# A nanobody against a Prevotella bivia acetyltransferase

The starting design was a 113-residue nanobody, modelled with all three binding loops against an acetyltransferase from Prevotella bivia. All structures and outcomes described here are computed predictions, not measurements, and real binding may differ.

Target sequence: MITLRYTVDEASLLQVKKYICKVSNDFNPPFIEEVKDLDMYLDKICSKAKRFEVWLDNILIGLMFAYLNEELSQIYIPFISVDRDYRKRGIARALLDQLKFFKGYSFIRLEVIKNNEALFFYRKYGFVIEENRNNKYLMKYSI

Starting binder: DVQLVESGGGLVQPGGSLRLSCAASESSFSKIFMAWYRQGPGEQRELVAVISPEGGTRYADSVKGRFTISRDNAKNMVYLLMSNLRPEDTAVYYCNRWLGEPWGQGTQVTVSS

Residues are numbered sequentially along each chain, not by an antibody scheme. In the binder's CDR1, Lys31 hydrogen-bonded to the backbone of target Val8 and Asp9, while Phe33 lay against target Val8, Gln98 and Phe101, bridging a strand and a helix. From CDR2, Val50, Ser52 and Arg58 gathered around the same Phe101. In CDR3, Trp98 rested on the helix and Leu99 met target Tyr6 on the strand.

## 1. Ser52 to Asp

Binder Ser52, which lay against target Phe101, became Asp. Carrying this edit, the modelled complex appeared far less stable than the starting one. The candidate could not be placed reliably, perhaps because a carboxylate is costly to bury beside an aromatic ring.

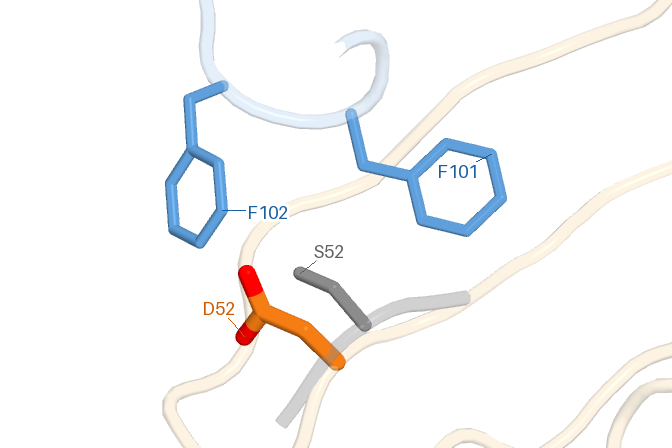
Ser52 to Asp near target Phe101 and Phe102, with the old side chain gray, the new one orange and target residues blue. Each close-up shows one of several predicted models, with close polar atoms joined by dashes; a bond that most other predictions lack is treated as absent in the text.

## 2. Glu26 to Lys, Ser28 to Pro, Ser52 to Asp

Binder Glu26 grazed target Arg5, Ser28 hydrogen-bonded to target Glu10, and Ser52 met target Phe101. Applied to the starting design, these edits yielded a predicted looser binder and were dropped. Its placement was uncertain. Proline lacks serine's hydroxyl, and the contacts did not explain why the setback was milder than with Asp52 alone.

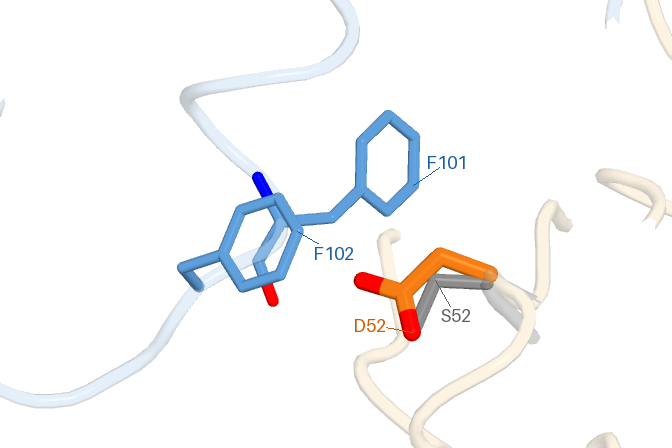
Ser52 to Asp near target Phe101 and Phe102, with the candidate overlaid on the earlier pose.

## 3. Val50 to Arg

Binder Val50, another neighbor of target Phe101, became Arg. Compared with the starting design, this edit was predicted to reduce affinity sharply. No dependable arrangement emerged, and a long, charged side chain probably suited this nonpolar spot poorly.

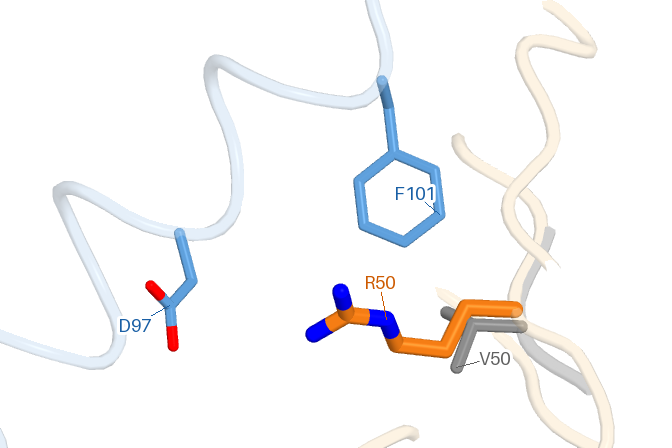
Val50 to Arg near target Asp97 and Phe101.

## 4. Ser52 to Ala, Glu54 to Asp, Thr57 to Ser

In CDR2, Ser52 touched target Phe101, Glu54 formed a salt bridge with target Lys50, and Thr57 brushed Phe101. Swapping in these edits was expected to leave a stronger binder, and the candidate became the best design so far.

Ala52 met both target Phe101 and Phe102, Asp54 traded the salt bridge for contact with Phe102, and Ser57 stayed peripheral. Binder Phe33 also gained target Phe52 and Phe102, and Trp98 gained target Ala94. Smaller side chains may have let the binder settle closer, though no single edit could be credited.

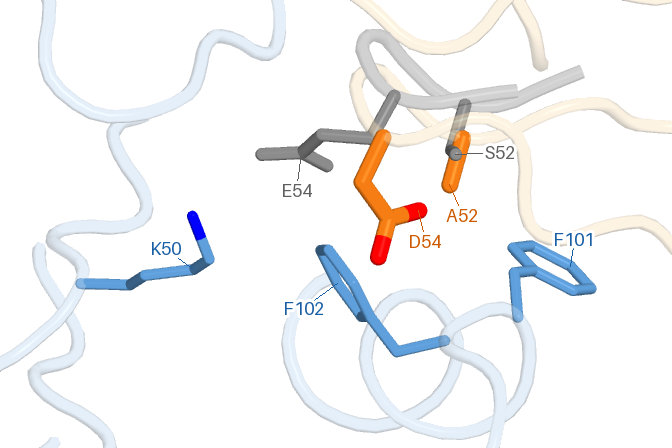
Ser52 to Ala and Glu54 to Asp near target Lys50, Phe101 and Phe102.

## 5. Ile32 to Val, Pro53 to Leu, Leu99 to Ala

These binder residues lined the target strand, touching Thr7, Val8 and Tyr6 respectively. Following the edits, predicted affinity increased over the best design so far, and all three were carried forward.

Each replacement kept its partner, and binder Asp54 gained a hydrogen bond to the backbone of target Lys103. Removing the adjacent proline may have freed CDR2 to make that bond, but this was not tested alone.

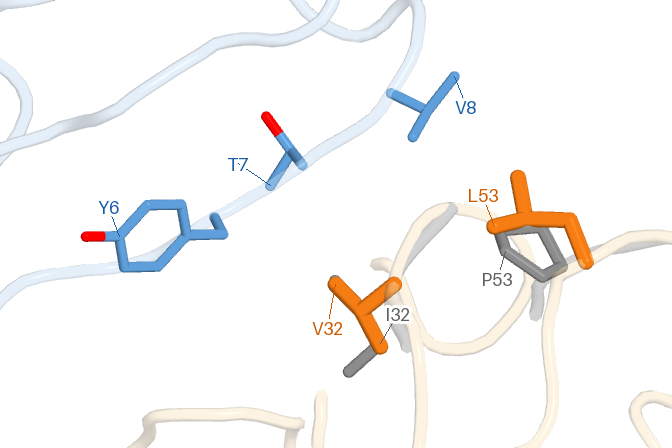
Ile32 to Val and Pro53 to Leu near target Tyr6, Thr7 and Val8.

## 6. Gly56 to Val, Arg97 to Trp, Trp98 to Ile

Binder Gly56 skimmed target Phe101 and Lys103, Arg97 touched the like-charged target Arg5, and Trp98 covered target Ala94, Asp97, Gln98 and Phe101. When the edits were modelled, the complex was greatly destabilized and its geometry became uncertain. Isoleucine probably could not replace the broad indole on the helix, although either other edit may have contributed.

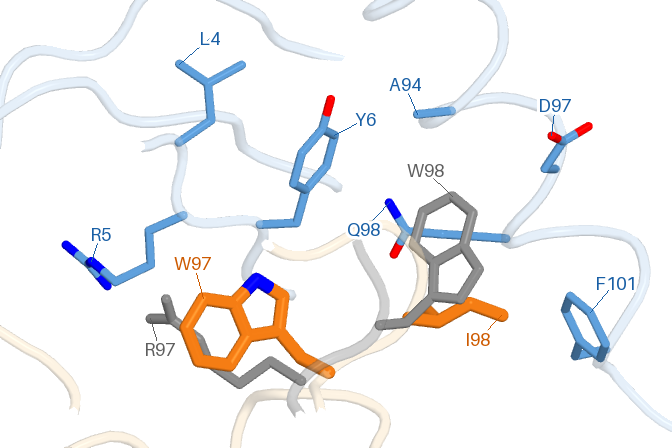
Trp98 to Ile and Arg97 to Trp near target Arg5, Ala94, Asp97, Gln98 and Phe101.

## 7. Glu26 to Gln, Ser28 to Tyr, Val50 to Ile

Binder Glu26 by now formed a salt bridge with target Arg5, while Ser28 hydrogen-bonded to target Glu10 and Val50 touched target Phe101. Carrying these edits, the computed complex appeared less stable than that of the best design so far.

Gln26 made no lasting contact, Tyr28 leaned on Arg5 instead of bonding to Glu10, and Ile50 still met Phe101. The lost polar interactions were the likeliest cost.

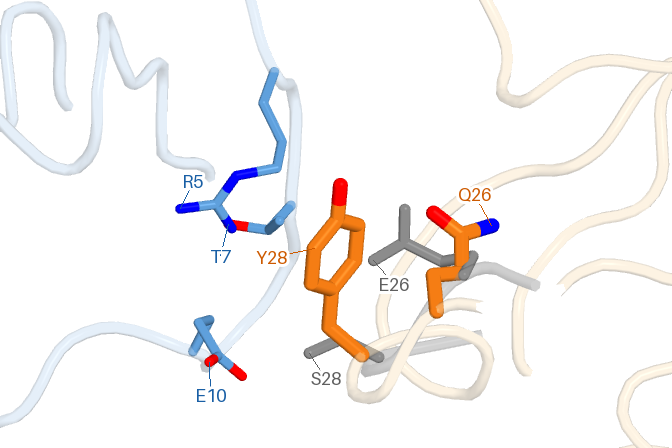
Ser28 to Tyr and Glu26 to Gln near target Arg5, Thr7 and Glu10.

## 8. Gly56 to Leu, Arg97 to Glu, Ala99 to Val

Binder Gly56 lay at the fringe of target Phe101 and Lys103, Arg97 beside target Arg5, and Ala99 against target Tyr6. Applied to the best design so far, the edits yielded a much looser binder in the prediction, with no trustworthy placement. Glutamate might have been expected to attract Arg5, so either the reversal itself hurt or the added bulk elsewhere outweighed it.

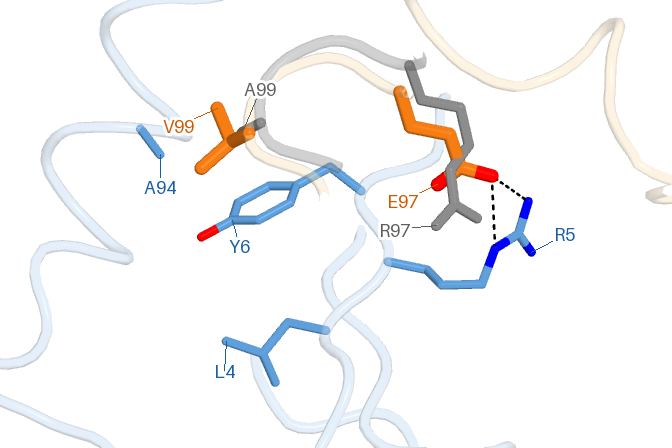
Ala99 to Val and Arg97 to Glu near target Arg5, Tyr6 and Ala94.

## 9. Leu53 to Met, Asp54 to Tyr, Gly56 to Tyr

Binder Leu53 touched target Val8, Asp54 met target Phe102 and bonded to the Lys103 backbone, and Gly56 grazed target Phe101 and Lys103. Compared with the best design so far, these edits were predicted to reduce affinity greatly. New contacts could not be assigned, but two tyrosines plausibly crowded the loop and disrupted its hydrogen bond.

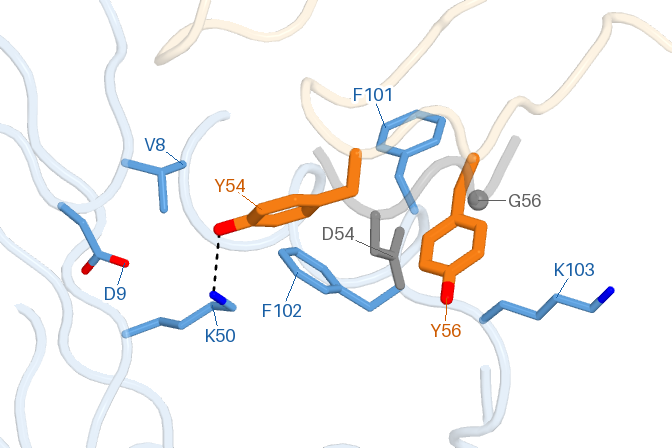
Asp54 to Tyr and Gly56 to Tyr near target Phe101, Phe102 and Lys103.

## 10. Phe33 to Ile, Val50 to Phe, Arg58 to Asp

Binder Phe33 nestled among target Val8, Phe52, Gln98, Phe101 and Phe102. Val50 and Arg58 flanked Phe101, the arginine also lying near target Lys100. Swapping in the edits left a far weaker predicted binder than the best design so far, without a settled position. Shrinking one central side chain while enlarging another probably spoiled the fit to the aromatic patch.

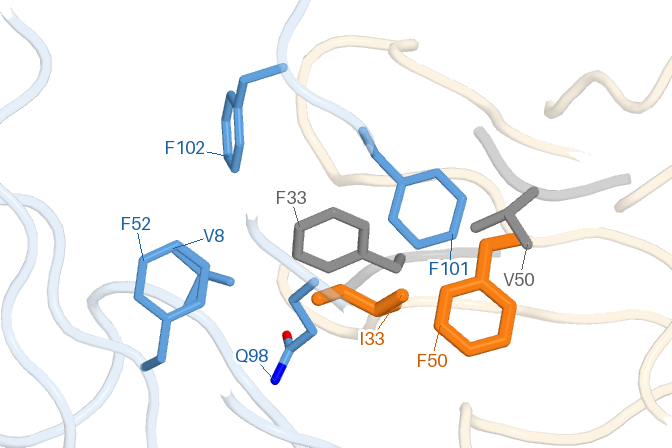
Phe33 to Ile and Val50 to Phe near target Val8, Phe52, Phe101 and Phe102.

## 11. Phe33 to Tyr, Arg58 to Ile, Glu101 to Asp

Binder Phe33 occupied the aromatic patch, Arg58 touched target Phe101, and the binder's own Glu101 brushed target Met1 and Thr3. With the best design so far as reference, computed affinity decreased steeply. The binding geometry was unresolved. Burying a tyrosine hydroxyl among nonpolar groups was one possible cause.

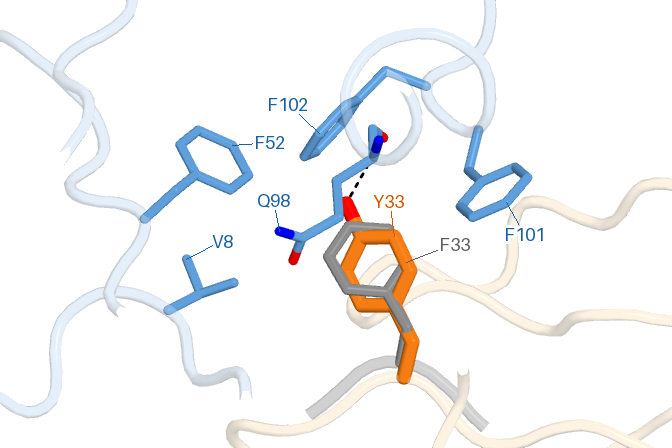
Phe33 to Tyr near target Val8, Phe52, Gln98, Phe101 and Phe102.

## 12. Val32 to Gly, Leu53 to Lys, Arg58 to Lys

These binder residues rested against target Thr7, Val8 and Phe101 respectively. When the edits were modelled in the best design so far, the complex was strongly destabilized, leaving no credible arrangement. Lysine conserved the charge at 58, so suspicion fell more on the loss of nonpolar side chains along the target strand.

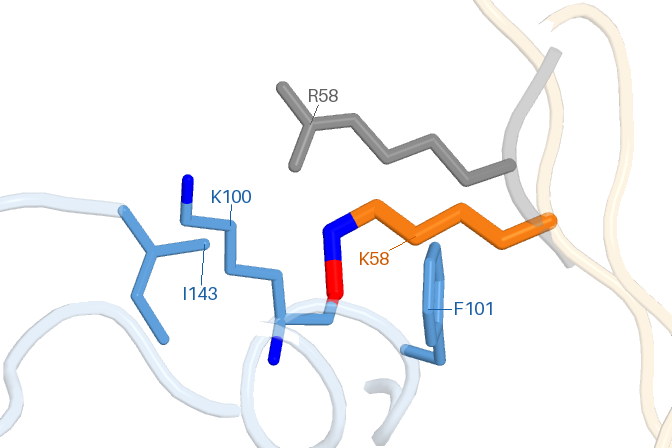
Arg58 to Lys near target Lys100, Phe101 and Ile143.

## 13. Ala99 to Lys

Binder Ala99, in contact with target Tyr6, became Lys. Carrying this edit, the modelled complex appeared more stable, and the candidate became the best design so far.

Lys99 kept Tyr6 and also reached target Ala94, suggesting that its long methylene chain usefully spanned strand and helix. Binder Arg58 also no longer sat close to the like-charged target Lys100.

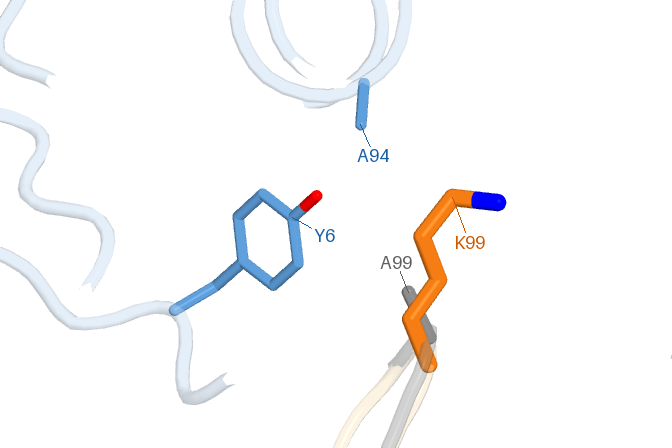
Ala99 to Lys near target Tyr6 and Ala94.

## 14. Arg58 to Gly

Binder Arg58, which now hydrogen-bonded to the backbone of target Lys100 and lay against Phe101, became Gly. The edit yielded a binder predicted to be about equivalent to the best design so far, and it was not adopted. Gly58 only grazed Phe101, implying that the arginine's contacts brought little net benefit.

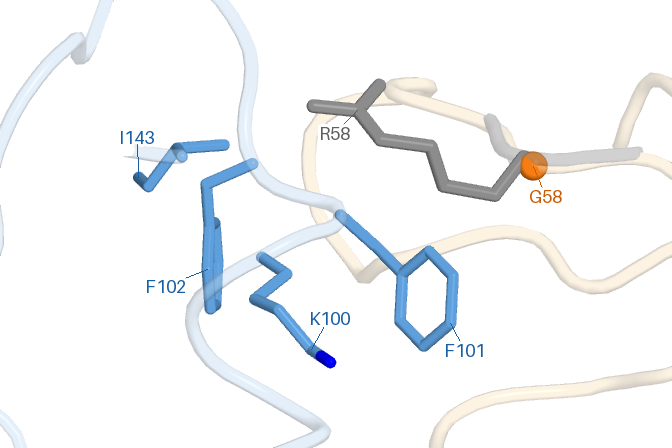
Arg58 to Gly near target Lys100, Phe101 and Phe102.

## 15. Phe33 to Thr, Val50 to Arg, Asp54 to Gln

Binder Phe33 sat in the aromatic patch, Val50 met target Phe101, and Asp54 engaged target Phe102 and Lys103. Compared with the best design so far, the edits were predicted to reduce affinity severely. The candidate had no reliable placement. Arg50 had already fared badly alone, and losing the ring at 33 may have added to the damage.

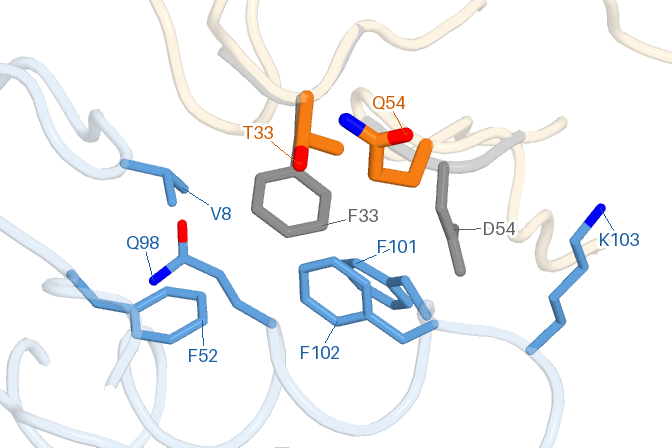
Phe33 to Thr and Asp54 to Gln, overlaid on the earlier pose near target Phe52, Phe101, Phe102 and Lys103.

## 16. Lys31 to Ile, Phe33 to His, Gly56 to Met

Binder Lys31 bonded to the backbone of target Val8 and Asp9 and touched Glu10, Phe33 filled the aromatic patch, and Gly56 skirted target Phe101 and Lys103. Swapping in these edits was expected to leave a much weaker binder than the best design so far. Its contacts were uncertain. Histidine may have been too polar for the patch, or the other edits may have distorted their loops.

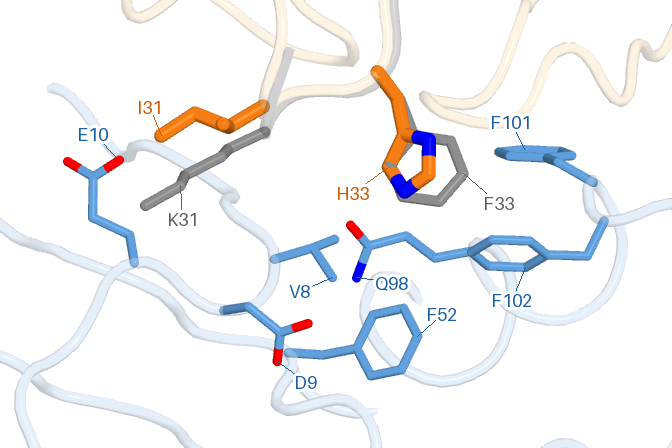
Phe33 to His and Lys31 to Ile, overlaid on the earlier pose near target Val8, Asp9, Glu10 and Phe101.

## The final design and what this target favors

Candidate 13 was the overall best, predicted to bind far better than the start. It carried Ile32 to Val, Ser52 to Ala, Pro53 to Leu, Glu54 to Asp, Thr57 to Ser and Leu99 to Lys, and its interface was modelled with confidence.

Final binder: DVQLVESGGGLVQPGGSLRLSCAASESSFSKVFMAWYRQGPGEQRELVAVIALDGGSRYADSVKGRFTISRDNAKNMVYLLMSNLRPEDTAVYYCNRWKGEPWGQGTQVTVSS

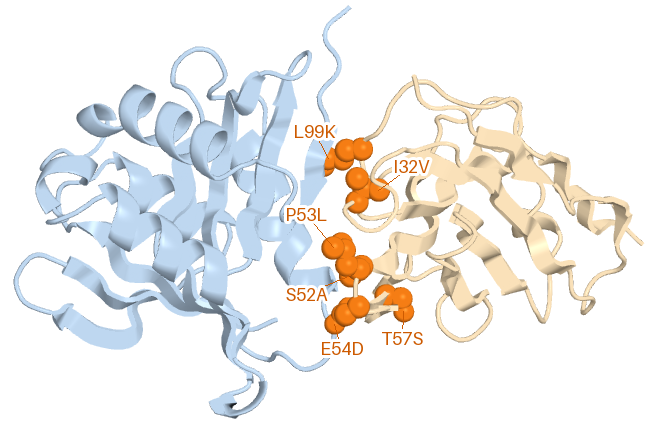
The whole final complex, with the target pale blue, the binder pale orange and side chains that differ from the start as orange spheres.

The predictions favored a close nonpolar fit around target Phe101 and Phe102, with binder Phe33 in the aromatic patch, Trp98 along the helix, and compact Val50 and Ala52 alongside. Every candidate that replaced Phe33, Trp98 or Gly56 fared much worse, though always with other edits present.

Along the target strand, they favored backbone pairing through binder Lys31, aliphatic side chains at 32 and 53, and a long lysine at 99. Polar contacts completed the rim: binder Glu26 with target Arg5, Ser28 with target Arg5 and Glu10, and Asp54 with the backbone of target Lys103. The binder's Arg58 side chain appeared dispensable.

The clearest things to avoid, each tested alone, were Arg at binder position 50 and Asp at 52, both of which put a charge where the original residue had touched the ring of target Phe101.